Interviewer: The target is the mannose-specific IIA component of a Lactobacillus PTS system: MVEIVLASHGDYCLGLKQTAEMITGPAENLSALSFRPGEDPEQYQHDLQEMIESRMQKGEVLLLIDLKGGTPYNMAMLTKQKLDFKVIAGANVPMLLSLLTSSPANASEAVEIALNQENWGIELEEMPQVKHRRILK

The starting antibody Fv, numbered sequentially along each chain, is: VH: QVQLQQSGTELMRPGASVKISCKAFGYIYKYATINWMKQRPGQGLDWIGYIYYNSGGTTNNRKFKGKATLTVDRSSSTAYMELSSLTSEDSAVYYCARADGLLFELGYWGQGTLVTVSA VL: DIVLTQSPTYLAVSLGQRATISCRASESVKLYPIQLLHWYQQKPGQPPKLLIYRASFLESGIPARFSGSGSRTDFTLTINPVETDDVATYYCQQTFSYPFTFGSGTKLEIK

Predicted complex (target, then binder):
Amino acid sequence: MVEIVLASHGDYCLGLKQTAEMITGPAENLSALSFRPGEDPEQYQHDLQEMIESRMQKGEVLLLIDLKGGTPYNMAMLTKQKLDFKVIAGANVPMLLSLLTSSPANASEAVEIALNQENWGIELEEMPQVKHRRILK
Amino acid sequence: QVQLQQSGTELMRPGASVKISCKAFGYIYKYATINWMKQRPGQGLDWIGYIYYNSGGTTNNRKFKGKATLTVDRSSSTAYMELSSLTSEDSAVYYCARADGLLFELGYWGQGTLVTVSA
Amino acid sequence: DIVLTQSPTYLAVSLGQRATISCRASESVKLYPIQLLHWYQQKPGQPPKLLIYRASFLESGIPARFSGSGSRTDFTLTINPVETDDVATYYCQQTFSYPFTFGSGTKLEIK
Repeated sequence: MVEIVLASHGDYCLGLKQTAEMITGPAENLSALSFRPGEDPEQYQHDLQEMIESRMQKGEVLLLIDLKGGTPYNMAMLTKQKLDFKVIAGANVPMLLSLLTSSPANASEAVEIALNQENWGIELEEMPQVKHRRILK
Repeated sequence: QVQLQQSGTELMRPGASVKISCKAFGYIYKYATINWMKQRPGQGLDWIGYIYYNSGGTTNNRKFKGKATLTVDRSSSTAYMELSSLTSEDSAVYYCARADGLLFELGYWGQGTLVTVSA
Repeated sequence: DIVLTQSPTYLAVSLGQRATISCRASESVKLYPIQLLHWYQQKPGQPPKLLIYRASFLESGIPARFSGSGSRTDFTLTINPVETDDVATYYCQQTFSYPFTFGSGTKLEIK
């Protein structure tokens, strides 16, 4: 089973995990590490590396990040120099749900699911139109 | 291993009320719901509603509004369904089932409680 | 309310052969990208037992001869090969919209 790690500025990744688990039920392959204001980036990198190493004992790892750039991203890329895992930036709830409910066999398959634009769930919502039919005559 | 144990058979008269229990064993997931179903003899299943185990919030099928009341007692790990103003149409087996999350996959079922309403 | 129409109502299959049960929903049960359609087995005197969840995922402890497929409105439960232990009634259920509803059931028998 692919192990999914979430990283973000602030508690976005914790909220993402909570939202997903509220919907899917418990997700044993899902973990998260927030970068909070005032934290040491080097300590964050160490904690992220330890988390990824731990999850790699269970399966291949896909790291989902809030944004390209910033400390979570930069520390993830430094960690990627040492460890073999995949990284996707710009994660949202529909992307995470697609990963949790699809059961990808390996990290490459997980990346394909995550990058499928149909799984991003971004669309303009409109009220359904009601068809009017005349029954008389 | 038993995850949900329901109370026993109930023989009831019209107009009475009955309270069926569903005791949960082991760990209960934070967002678990206890769902209730009705099955008349030889027939299919009707979903009655569910209750959030931890908050006590409920969602009910409009078909059972005023008939079924769902409650939970976390201190005893027990969910309850009360059926009011019983008629012969309420004679059925009633099941509780647990879902972990909002996709409502009912992986854990109680053994069922037979309710018979006769004049 | 979403109506689930199962076919056939009764199904007799020779031991060792394939059984195919259809469930058609009156509306799509897709919660992007999730198919909120589940399959249960019920033997006489027993509660229903979850077989397949989200259209195609096999529940833990269920034999691999059970499988599910389909999307949106059209779903199929397949049993291959059929064994004597499979004599039961099978129900589909949707959990996409309230009220949650079950199909009317398919009774499987051995010829």

Designer: Every structure and binding verdict here comes from prediction and computed interface scoring, not measurement.

Interviewer: The first step is VL R54K. The arginine lies against target T101 and hydrogen-bonds to its backbone. Can lysine substitute?

Designer: It is far inferior by the score, and the complex cannot be modelled reliably. Lysine keeps the charge, so arginine's reach and broad guanidinium group probably matter.

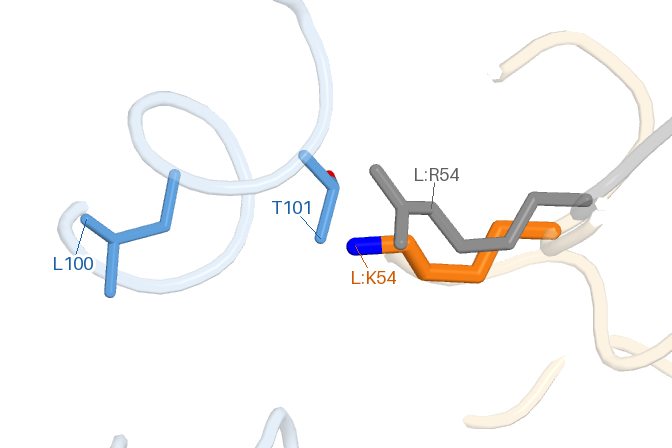
VL R54K beside target L100 and T101, with the old side chain gray, the new one orange and the target blue. The close-ups each come from a single predicted structure, whose polar contacts are dashed; only those that persist from model to model count as bonds in the text.

Interviewer: What about VL Y32G? This tyrosine touches target E118, N119 and G121, bonding to the backbone of E118 and N119.

Designer: The score rates it far inferior, with no dependable placement. Glycine removes the ring and may also loosen CDR-L1.

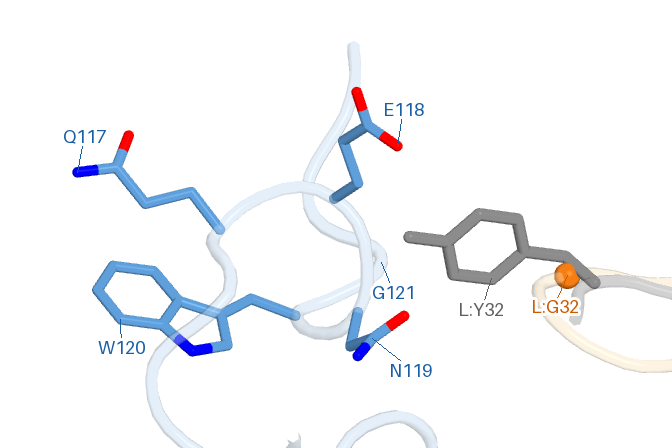
VL Y32G near target E118, N119 and G121.

Interviewer: VH G101I changes a CDR-H3 glycine that just grazes target M22 through G25. What happens?

Designer: It is much inferior, and the binding geometry becomes uncertain. I suspect the loop runs too close to the target to admit a branched side chain.

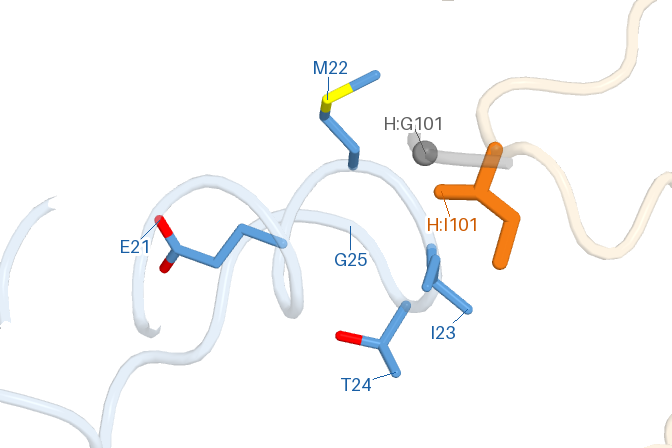
VH G101I alongside target M22 through G25.

Interviewer: And VH L102P? The leucine contacts target M22 and I23 and makes backbone hydrogen bonds with both.

Designer: Far inferior again, without a trustworthy model of the complex. Proline lacks an amide hydrogen and restricts the backbone, which likely disrupts that pairing.

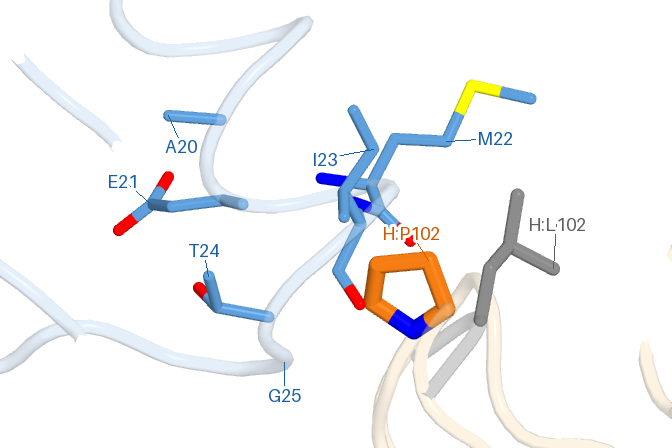
VH L102P overlaid on the earlier design's pose, near target M22 and I23.

Interviewer: How does VL T95V fare? That CDR-L3 threonine has no consistent contact with the target.

Designer: It is far superior by the score and becomes the template, the design that following steps modify. Valine makes no consistent contact either, and VH L102 loses its bond to target M22, so contacts don't explain the gain. Replacing a hydroxyl with a methyl may improve the antibody's internal packing.

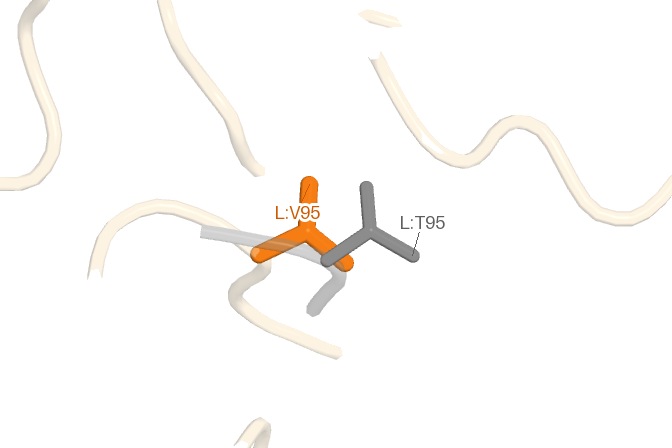
VL T95V, with no target residue close enough to draw.

Interviewer: Next is VH L102V. Leucine still touches target M22 and I23, with a backbone bond to I23.

Designer: That is inferior to the template by a wide margin. Valine keeps both interactions with I23 but misses M22. Its shorter, beta-branched shape may fit the loop less well.

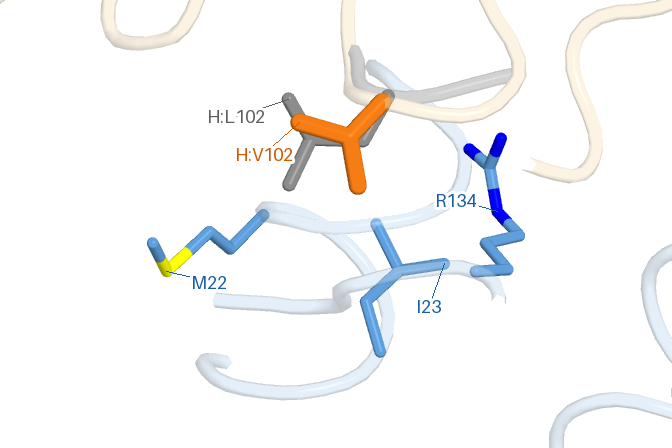
VH L102V near target M22 and I23.

Interviewer: What of VH D100L+L102F? The aspartate only brushes target T24, G25 and P26, while the leucine sits against M22 and I23.

Designer: The pair scores as far inferior, and no convincing arrangement emerges. Losing the charge or adding a bulky ring could disturb CDR-H3, but I cannot separate the effects.

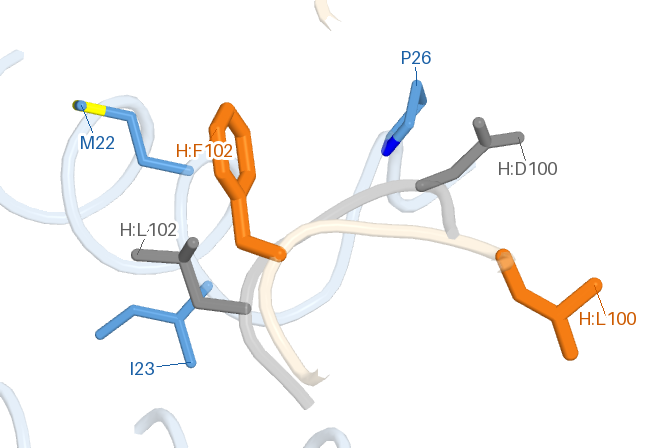
VH D100L+L102F near target M22, I23 and P26.

Interviewer: Then comes VH Y29F+Y31H. VH Y29 bonds to the backbone of target E21 and covers G25 and P26. VH Y31 bonds to target Q18 and touches E21 and M22.

Designer: Much inferior by the score. Phenylalanine touches E21, G25 and P26, and histidine touches M22, but both hydrogen bonds disappear. The binder shifts, with VL Y32 leaving target P94 and G121 and bonding to E118. The tyrosine hydroxyls plausibly help position it, though either substitution could be responsible.

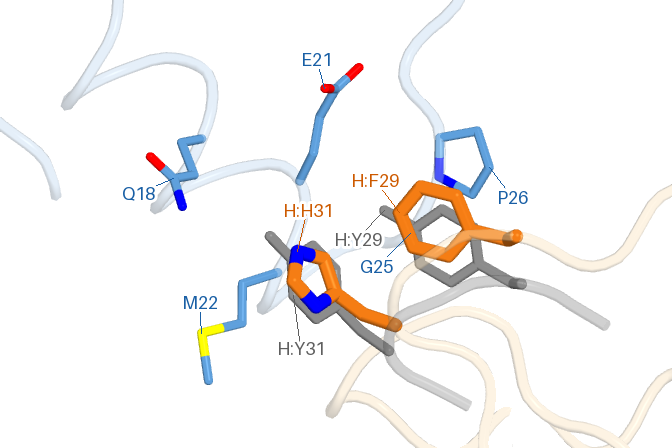
VH Y29F+Y31H near target Q18, E21, M22, G25 and P26.

Interviewer: And VH Y29K alone, replacing that tyrosine against target E21, G25 and P26?

Designer: The result is far inferior, with the docking left unresolved. A positive charge near glutamate sounds attractive, but the tyrosine bonds to its backbone, and flexible lysine presumably cannot replace a flat ring over glycine and proline.

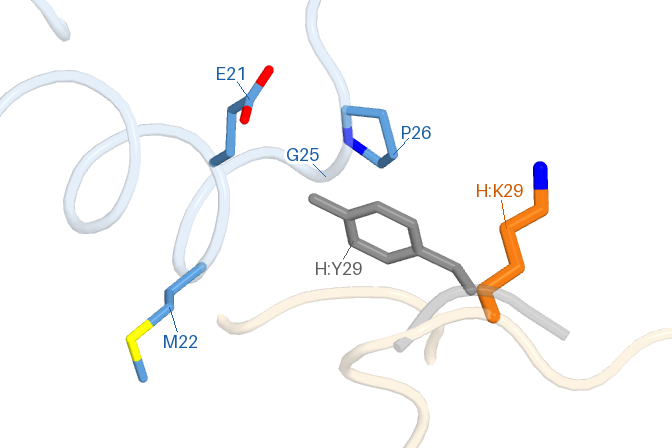
VH Y29K near target E21, G25 and P26.

Interviewer: VH L102G+VL V95T removes the leucine against target M22 and I23 and reverts the valine, which has no regular target contact. How does it compare?

Designer: It is greatly inferior. Glycine makes backbone bonds to both M22 and I23 but offers no side chain, the threonine stays off the target, and VL Y32 loses target P94. Since this undoes a large gain at VL 95, glycine cannot be assigned the blame.

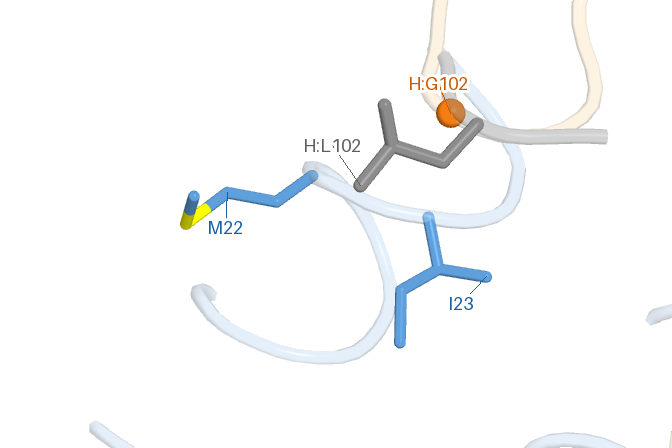
VH L102G, from the paired step, near target M22 and I23.

Interviewer: What about VH L103F? This leucine rests on target I23 and T24 and bonds backbone to backbone with I23.

Designer: By the score, far inferior. The ring keeps I23 and T24 and reaches target T101, but the backbone bond goes. VH L102 also loses target M22, and VL Y32 trades target P94 and G121 for a bond to E118. The extra bulk seems to push the loop out of position.

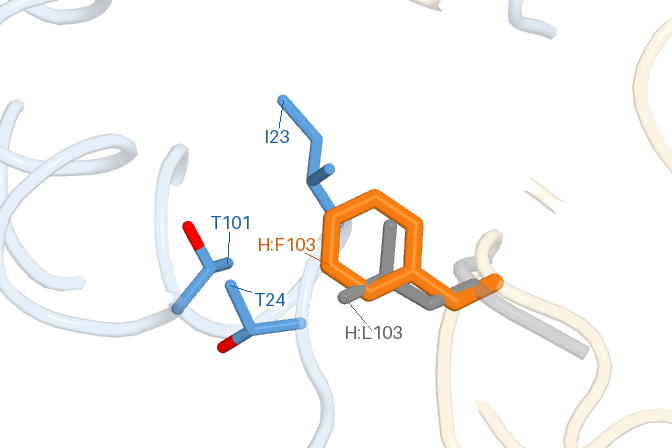
VH L103F near target I23, T24 and T101.

Interviewer: VH Y29R also replaces the tyrosine spanning target E21, G25 and P26. What does arginine do?

Designer: It proves far inferior. Only the P26 contact survives. Taken with lysine, this suggests that length and positive charge cannot stand in for a ring carrying a hydroxyl.

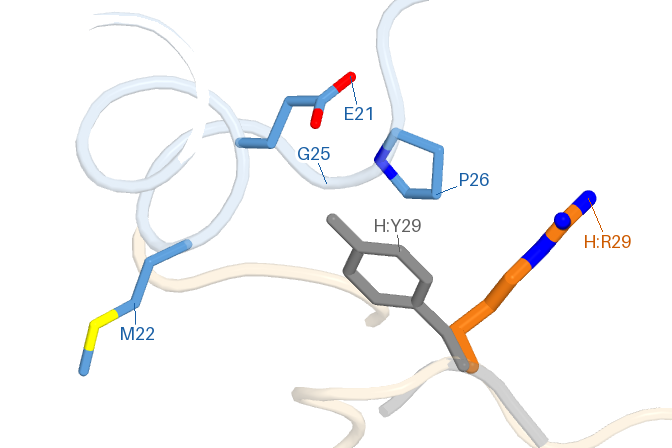
VH Y29R near target E21, G25 and P26.

Interviewer: Now VH Y52F+L103E. The tyrosine scarcely reaches target M22, and the leucine lies on I23 and T24, bonded to the I23 backbone.

Designer: The combination is much inferior and yields no credible complex. A carboxylate against nonpolar I23 is the likelier problem, but neither substitution is tested alone.

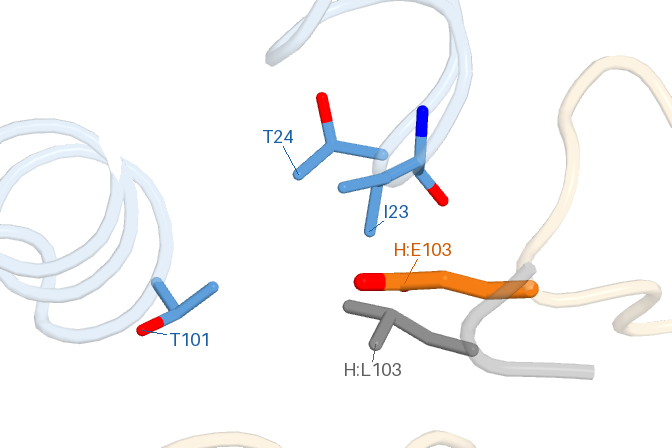
VH L103E, from the paired step, near target I23, T24 and T101.

Interviewer: How about VL Y32W? In the current template, the tyrosine leans on target P94 and G121.

Designer: It is inferior, though less severely. Tryptophan touches target E118 and bonds to its backbone and to N119. The binder moves, bringing VH T59 to target K137 and VH L102 to target L136, while VL P33 loses N119. The added bonds don't compensate, perhaps because the larger ring forces a poorer overall fit.

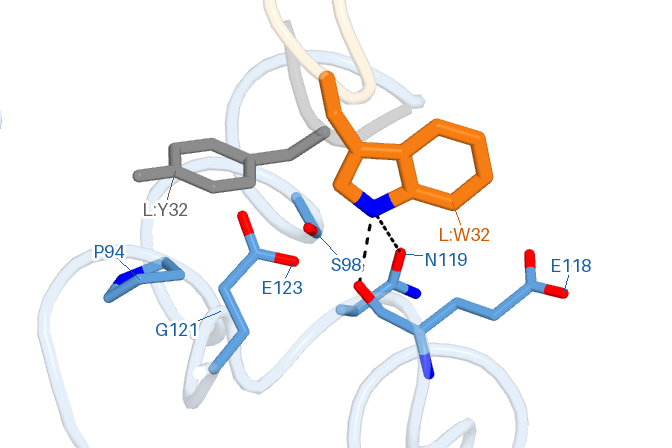
VL Y32W near target P94, E118, N119 and G121.

Interviewer: VL F100L changes a CDR-L3 phenylalanine without any persistent target contact. What is the verdict?

Designer: The score ranks it superior, making it the new template. Leucine also stays off the target, and VH L102 ceases to nestle against target M22 and I23. The contacts offer no explanation, though altered packing between VH and VL is possible.

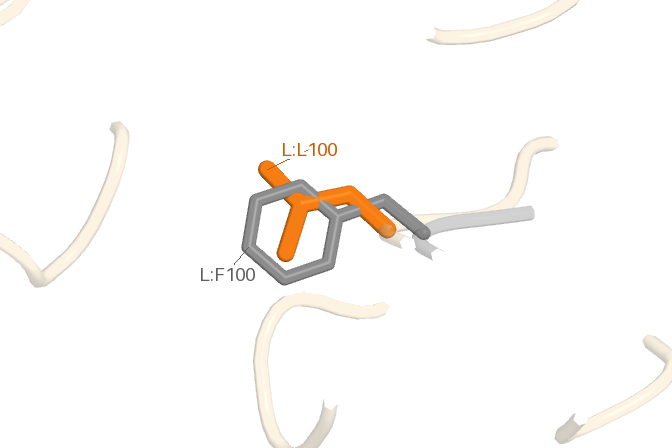
VL F100L, with no target residue within drawing range.

Interviewer: And VH Y52W+VL P33S? The tyrosine now has no lasting target contact, while the proline touches target S98 and N119.

Designer: This pair is superior by the score, and both substitutions are kept. Tryptophan reaches target M22, and serine hydrogen-bonds to N119 through both backbone and side chain. A large ring suits methionine and a small polar residue suits asparagine, so either or both may contribute.

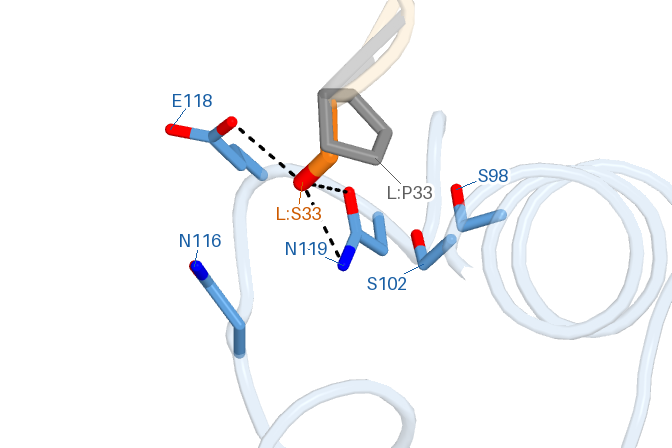
VL P33S, from the paired step, near target S98, E118 and N119.

Interviewer: Which design is best overall?

Designer: That latest template, carrying VH Y52W and VL P33S+T95V+F100L. It is far superior to the start by the score, and its interface is predicted with confidence. Its sequence is: VH: QVQLQQSGTELMRPGASVKISCKAFGYIYKYATINWMKQRPGQGLDWIGYIWYNSGGTTNNRKFKGKATLTVDRSSSTAYMELSSLTSEDSAVYYCARADGLLFELGYWGQGTLVTVSA VL: DIVLTQSPTYLAVSLGQRATISCRASESVKLYSIQLLHWYQQKPGQPPKLLIYRASFLESGIPARFSGSGSRTDFTLTINPVETDDVATYYCQQVFSYPLTFGSGTKLEIK

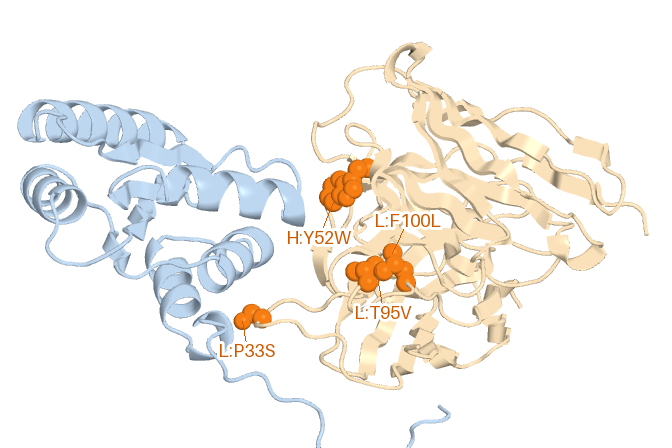
The whole final complex, with the target pale blue, the binder pale orange and side chains differing from the start as orange spheres.

Interviewer: So what does this target want from a binder?

Designer: The predictions favor close backbone pairing along target I23 to G25, supplied by VH D100, L102 and L103, with glycine at VH 101 and leucines at VH 102 and 103. Around it, they favor hydrogen-bonding tyrosines at VH 29 and 31, facing target Q18, E21, G25 and P26. VH W52 covers target M22 in the best design.

On the other side, they favor tyrosine at VL 32 against target P94, N119 and G121, and arginine at VL 54 for the T101 backbone. The best model also has VL S33 bonding to target N119, VL K30 forming a salt bridge with E118, and VL I34 and F57 covering L97, T101 and S102, although none is tested singly. Away from the target, valine at VL 95 and leucine at VL 100 are preferred.

They disfavor proline or added bulk in the VH 101 to 103 stretch, positive charges at VH 29, lysine at VL 54, and either removing or enlarging the ring at VL 32. Extra contacts alone do not promise better predicted binding, especially when the binder shifts to make them.